# Designing a nanobody against an archaeal GON domain-containing protein

The binder covers a patch of helices and loops where charged side chains lie beside prolines and aromatic rings. This surface belongs to a GON domain-containing protein from unclassified Euryarchaeota. Every structure and binding effect here is computed, not measured.

Target: MRMSLKAVLDEREIDPVLAGVCGIYCGTCEVYRAWVAQDRERLLEIAGARGVPVDRVLCTGCRMPGNFCFVGACPIRSCAESKGLAFCADCPEFPCAKIERAVEVAPGRVAVVQNGSRIRAIGWYAWLREQDARWRCPACHAKVAARDAACRTCGTVLGIP

Starting nanobody: EVQLVESGGGLVQTGDSLRLSCAASGSTEDVFFYAWFRQAPGKQRELVARVTKRGKTLYADFAKVRFTISRDTAKQTVYLQMSSLRPEDTAVYYCAVVTLLGTYWGQGTQVTVSS

Predicted starting complex, target first:
Amino acid sequence: MRMSLKAVLDEREIDPVLAGVCGIYCGTCEVYRAWVAQDRERLLEIAGARGVPVDRVLCTGCRMPGNFCFVGACPIRSCAESKGLAFCADCPEFPCAKIERAVEVAPGRVAVVQNGSRIRAIGWYAWLREQDARWRCPACHAKVAARDAACRTCGTVLGIP
Amino acid sequence: EVQLVESGGGLVQTGDSLRLSCAASGSTEDVFFYAWFRQAPGKQRELVARVTKRGKTLYADFAKVRFTISRDTAKQTVYLQMSSLRPEDTAVYYCAVVTLLGTYWGQGTQVTVSS
Repeated sequence: MRMSLKAVLDEREIDPVLAGVCGIYCGTCEVYRAWVAQDRERLLEIAGARGVPVDRVLCTGCRMPGNFCFVGACPIRSCAESKGLAFCADCPEFPCAKIERAVEVAPGRVAVVQNGSRIRAIGWYAWLREQDARWRCPACHAKVAARDAACRTCGTVLGIP
Repeated sequence: EVQLVESGGGLVQTGDSLRLSCAASGSTEDVFFYAWFRQAPGKQRELVARVTKRGKTLYADFAKVRFTISRDTAKQTVYLQMSSLRPEDTAVYYCAVVTLLGTYWGQGTQVTVSS
């Protein structure tokens, strides 16, 4: 039986860990991608660029129990947990001062307000499917990181935002 | 709410295989993934492997070759097949279910690997 392209894409499973509590999409995070891939050379490059030991360049995802996060304790995650919220987008105060500050100071969080609005509108899993489709090389469909100038798989230059 | 019961631990020799089981009961509609963690004496609990409801897996580096996580969805059971066991695998192994609202833990099952 031959499935339509839409049906094939709809059947793919997106790792729910990629949907961060604050609205970050971890699928474009260089640290998370390197850790999941067990890419020690990439982790060494990141550690060198950030001026930290490589054993501090880890991110297991904020959904993992006892997660290790290279930025340390996250007050945004702690706040959501104390309120019993799966996403900050579910908080009546969203976007709160903590979120707005994170957008200002953390480059990986620049889109969390927009993401939170989208999560409210269509649900977190549908939003994840949009993110998975968005962050792919137009030529070879390999996953790309937000800061990639070119696809690391096929070399295609990416029209980055 | 989810309740978890692990089984299958025990004392084995280096090189042996062992299969851990974790029976989940209760509502699993909000489950992100099922996981096995382990905690050796004096160490922090660490991920061994996780699996999503549709079967996508992730393994810790030490587990990639020797361990396999799997699920039987009809029985709501999660397994950890461990092969080529070594003394450093000695730990309490915990089943976990990570849901939209938090994590549920089992009580743990002891695995001891003698040299």

Numbering runs sequentially along each chain, without an antibody scheme. Each candidate modifies the best design so far and is compared with it.

## CDR2 and the target's acidic stretch

Do R to H at position 54, K to H at 56 and L to I at 100 make a weaker or stronger partner?

Result: Weaker, by prediction. Originally, binder R54 and K56 hydrogen-bond through their backbones to target E13, while L100 rests on target A86 and W124. The candidate has no reliable pose. Histidines may suit this acidic stretch less than long, positive side chains.

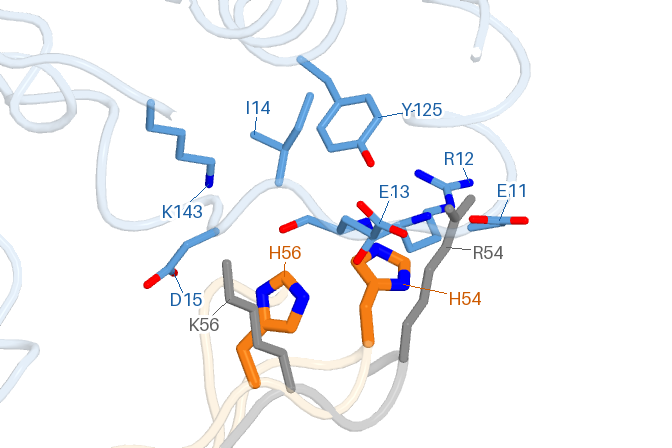
R to H at 54 and K to H at 56 near target E13 and D15, with old side chains gray, new ones orange and target residues blue. These views use one predicted model apiece and draw its polar contacts as dashes; the discussion ignores those that don't recur across predictions.

Imagine F to R at position 32, R to N at 54 and Y to F at 59. How would affinity compare?

Result: Predicted affinity is much lower. Binder F32 lies against target P16, R63 and W124, while Y59 only grazes target Q38. The new placement is uncertain, but arginine at 32 plausibly fits poorly beside nonpolar rings and another arginine.

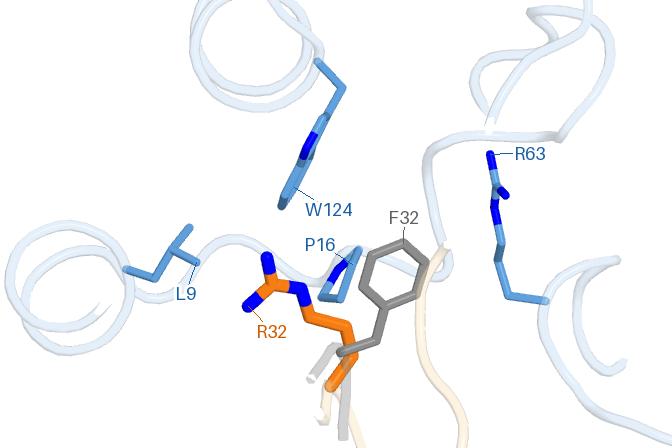
F to R at 32, near target P16, R63 and W124.

Are R to F at position 54, K to R at 56, L to W at 101 and T to S at 103 harmful or helpful?

Result: Harmful, the prediction suggests. Binder R54 loses its charge beside target E13, L101 grows bulkier near target G84, and T103 sheds a methyl group beside target P65. Without a dependable pose, the cause stays unclear.

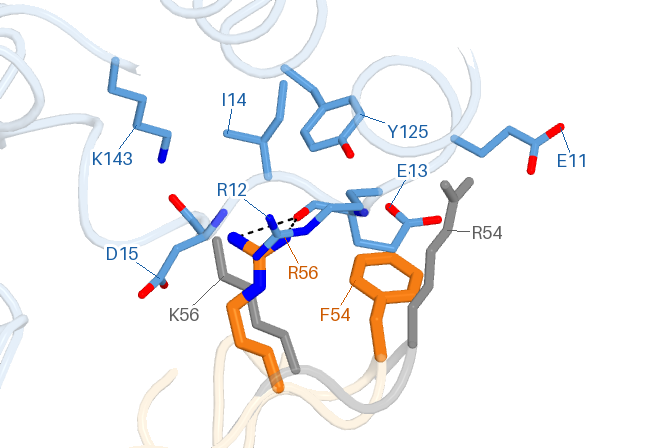
R to F at 54 and K to R at 56, near target E13 and D15.

Do R to Y at position 54, G to N at 55 and Y to V at 59 weaken or strengthen binding?

Result: They are predicted to weaken it. Binder G55 and Y59 only brush target E13 and Q38, and the new pose is unresolved. Every candidate so far replaces R54, suggesting that it matters, though none changes it alone.

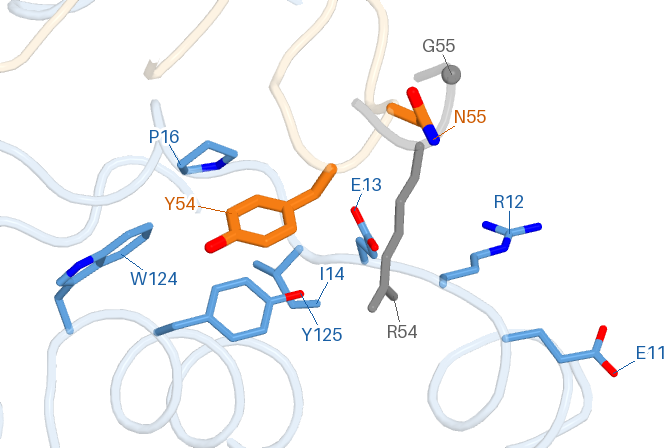
R to Y at 54 and G to N at 55, near target R12 and E13.

## The middle of the interface and its rim

Suppose the binder takes F to Y at position 32, V to M at 98 and G to R at 102. What happens to affinity?

Result: Modelled affinity rises, and all three changes are kept. Binder V98 touched only target P65, whereas the longer, flexible M98 also reaches R63 and M64, plausibly filling space. Binder Y32 stays on target P16 and W124, and R102 finds no lasting partner. No change can be credited individually.

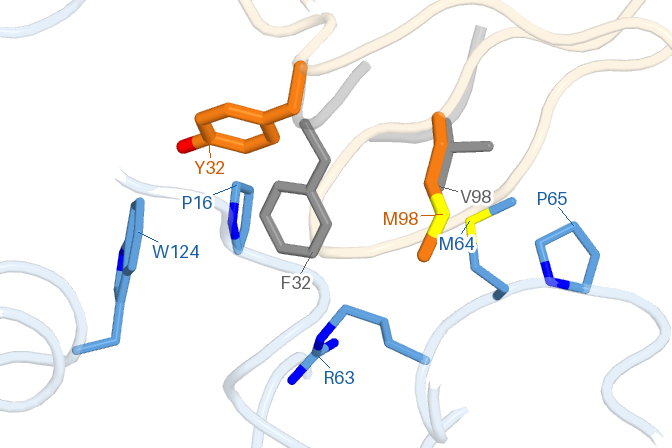
F to Y at 32 and V to M at 98, near target P16, R63, M64, P65 and W124.

Is R to T at position 50 harmful or helpful?

Result: Very harmful to predicted binding. Binder R50 forms a salt bridge with target D15, hydrogen-bonds to target Y32 and lies against V17 and M64. With threonine, no convincing pose emerges, probably because it has neither the reach nor the charge.

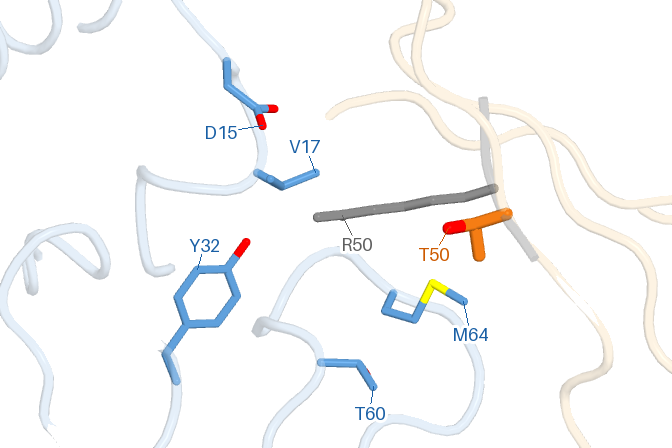
R to T at 50, near target D15, V17, Y32 and M64.

Does L to R at position 101 make a weaker or stronger partner?

Result: Apparently neither, in the prediction, so leucine stays. Binder L101 rests on target L85 and A86; arginine keeps A86 and hydrogen-bonds to the G84 backbone. Lost packing, including binder M98 against target R63, may offset that gain.

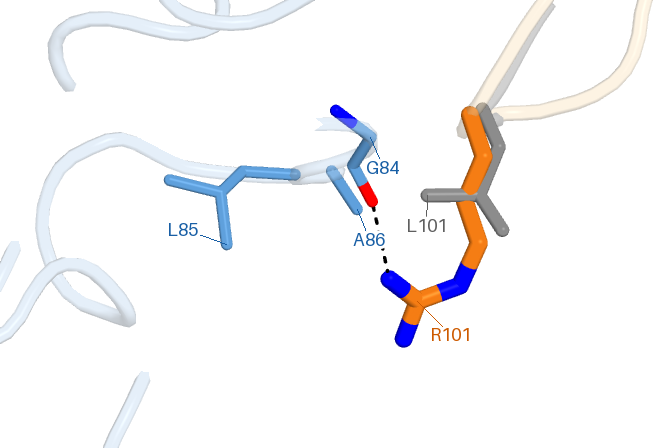
L to R at 101, beside target G84, L85 and A86.

Picture F to N at position 33, K to R at 53 and L to N at 58. How would affinity compare?

Result: It is expected to be higher, and the trio carries forward. The pose shifts. Binder L58 leaned on target W35 and V36, while N58 hydrogen-bonds to both backbones, a job suited to its amide. Binder R53, unlike the lysine, engages the target, touching L9 and pairing with D10 despite the like-charged K6 nearby. These gains may outweigh N33 giving up most of phenylalanine's packing on target V17 and M64.

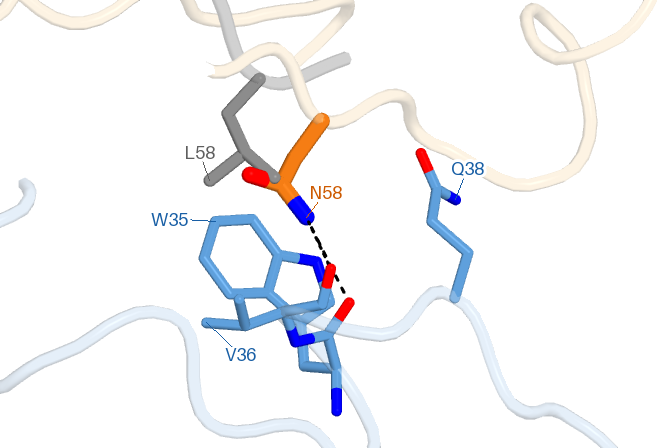
L to N at 58, near target W35, V36 and Q38.

Are N to D at position 33, R to Q at 54, N to Y at 58 and L to A at 100 harmful or helpful?

Result: Strongly harmful, as computed, with no trustworthy pose. The changes remove binder side chains that bond to the target backbone, R54 at R12 and N58 at W35 and V36. Alanine also probably cannot match binder L100's packing on target R63 and W124, and D33 adds negative charge near nonpolar V17 and M64.

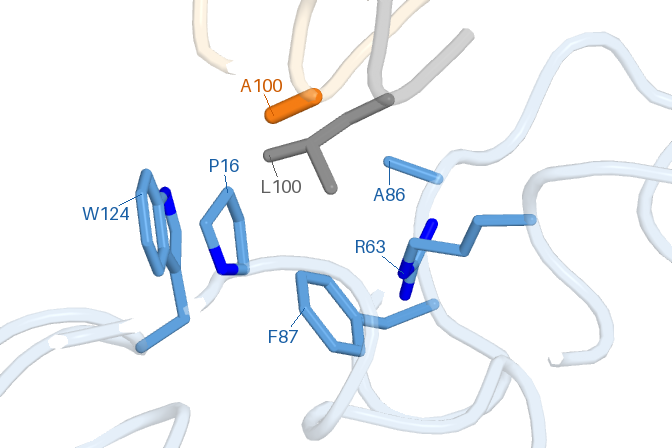
L to A at 100, near target R63, A86, F87 and W124.

Does T to N at position 103 give a weaker or stronger partner?

Result: Stronger, according to the model, and N103 is retained. Threonine simply touched target P65, but asparagine hydrogen-bonds to the backbone of target R63. Its longer polar side chain probably reaches a group that threonine cannot. Binder R102 also gains contact with target E81.

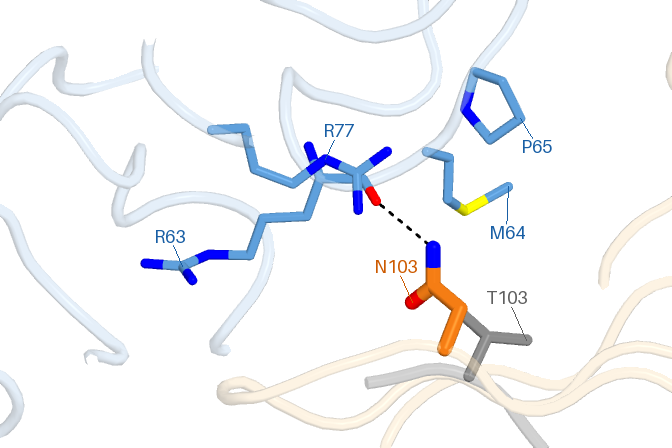
T to N at 103, near target R63, M64 and P65.

## CDR1, CDR3 and their neighbors

Consider Y to N at position 32, T to L at 52, R to Y at 53 and N to S at 103. Where does affinity go?

Result: Far lower, by prediction. Binder Y32 covered target L9, P16 and V17, but N32 keeps only P16. S103 touches target P65 and loses the bond to R63. Binder Y53 remains on target L9, while L52 puts a nonpolar group against charged D15. The lost ring and hydrogen bond are plausible causes.

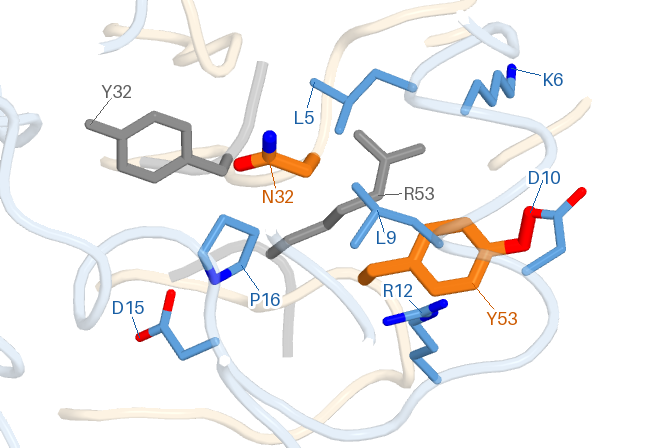
Y to N at 32 and R to Y at 53, near target L9, D10 and P16.

Is E to R at position 29 harmful or helpful?

Result: Harmful in the model. Binder E29 just skims target K6 and L9, and arginine holds no steady contact. Reversing the charge near K6 may be unfavorable, and neighboring binder D30 loses target L5.

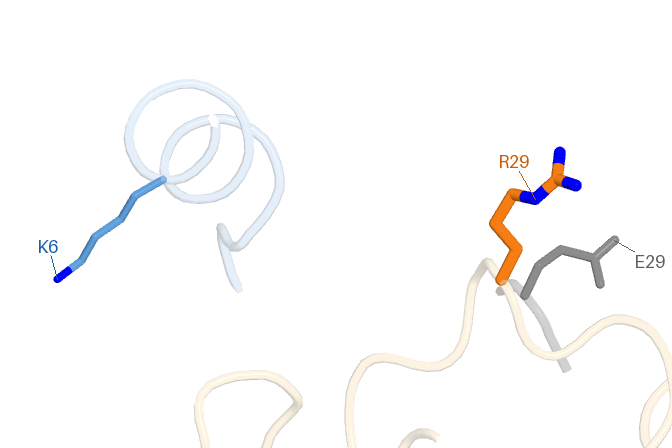
E to R at 29, near target K6.

Do E to R at position 29, V to I at 31, Y to W at 32 and L to R at 101 make a weaker or stronger partner?

Result: Stronger, as predicted, and all four are adopted. The pose shifts, with binder W32 lying on target D15, P16 and W124 where tyrosine covered L9, P16 and V17. Binder N33 gains a hydrogen bond to target D15, and R101 bonds to the backbone of target G84. Neither R29 nor I31 keeps a steady contact. Since R29 and R101 each failed to help alone, the broader ring is a likely contributor, though never tested separately.

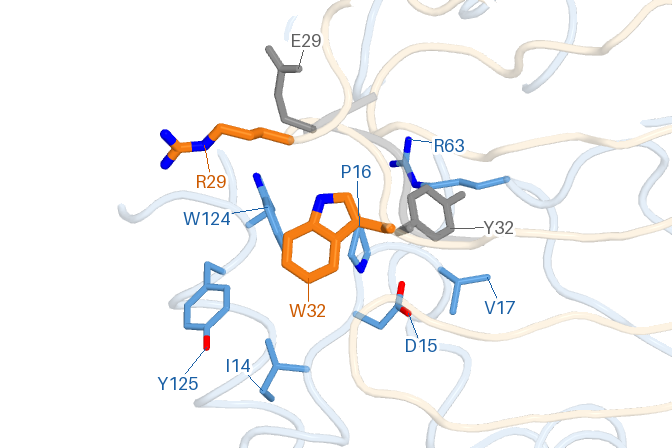
Y to W at 32 and E to R at 29, with target D15, P16 and W124.

Imagine W to H at position 32, R to K at 54 and G to V at 55. How would affinity compare?

Result: Computed affinity falls. Binder H32 keeps target P16 and W124 but loses D15. K54 touches target E13, giving up arginine's bond to the E11 backbone, and V55 finds no partner. Positive charge alone may be insufficient at 54, or the smaller ring at 32 may be responsible.

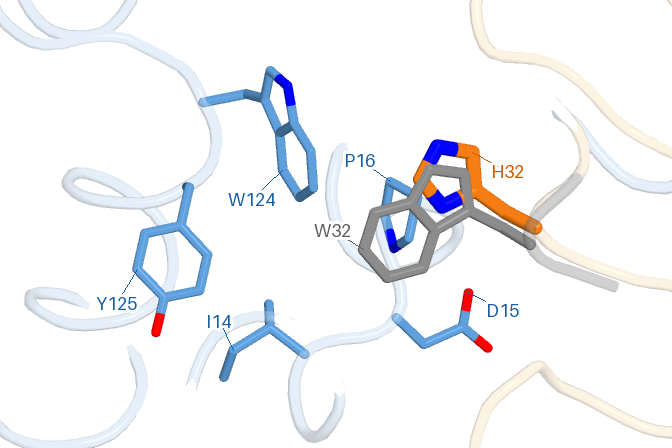
W to H at 32, near target D15, P16 and W124.

Are A to I at position 96, L to P at 100, R to F at 101 and N to K at 103 harmful or helpful?

Result: Severely harmful to predicted binding. Binder I96 stays on target P65, F101 spreads over target residues including A86, F87 and W124, and K103 pairs with target E81. However, binder positions 100 and 103 lose their hydrogen bonds to target R63, and 101 loses its bond to G84. The new contacts apparently cannot compensate, and proline, lacking a backbone NH, may also distort the loop.

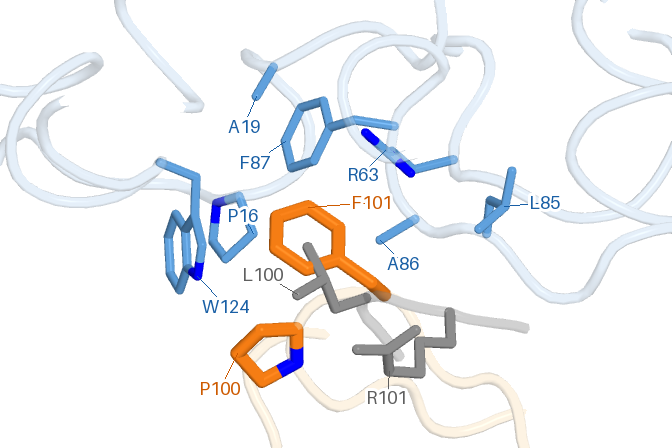
R to F at 101 and L to P at 100, near target R63, A86, F87 and W124.

Do W to R at position 32, G to H at 55, L to M at 100 and N to D at 103 weaken or strengthen binding?

Result: Predicted binding is much weaker. Binder R32 retains only target P16, and H55 has no stable partner. M100 preserves most of leucine's contacts. D103 trades the bond to target R63 for one to G66 and approaches the like-charged E81. Lost aromatic packing and repulsion could both contribute.

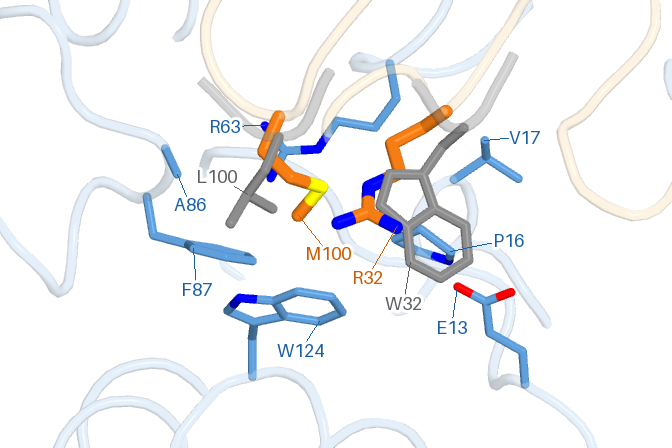
L to M at 100 and W to R at 32, near target P16, R63, F87 and W124.

## The whole interface

The best design overall comes from the thirteenth candidate. It is predicted to bind far better than the start, with a confidently modelled interface.

Its sequence: EVQLVESGGGLVQTGDSLRLSCAASGSTRDIWNYAWFRQAPGKQRELVARVTRRGKTNYADFAKVRFTISRDTAKQTVYLQMSSLRPEDTAVYYCAVMTLRRNYWGQGTQVTVSS

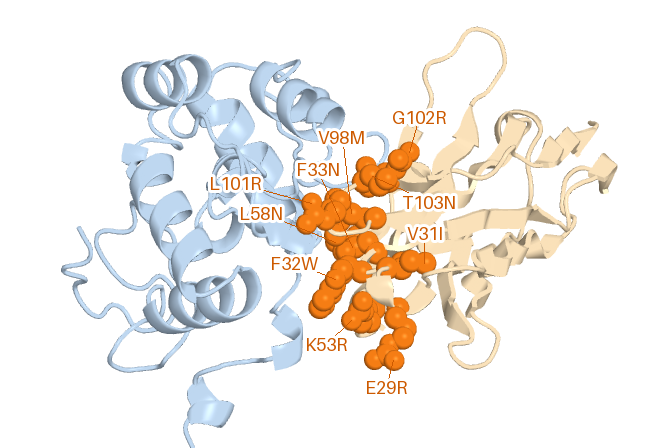
The final complex, with the target pale blue, the binder pale orange and side chains that differ from the start as orange spheres.

The predictions favor a nonpolar core: a large aromatic at binder position 32 against target P16 and W124, methionine at 98 reaching V17, M64 and P65, and leucine at 100 on A86, F87 and W124. Binder framework residues F37 and W105 cover target P65 and G66.

Around that core, they favor side chains that bond to the target backbone: binder N103 to R63, N58 to W35 and V36, and R54 to E11. They also favor keeping binder R50, which ends up against target W35 and M64, so its value may lie in reach as well as charge. Only the preferences at 50 and 103 have support from single changes; the others are inferred from combinations.

On this evidence, avoid shortening binder R50, putting a small polar or charged residue at 32, placing an acid at 103 near target E81, or trading CDR3's hydrogen bonds for extra bulk.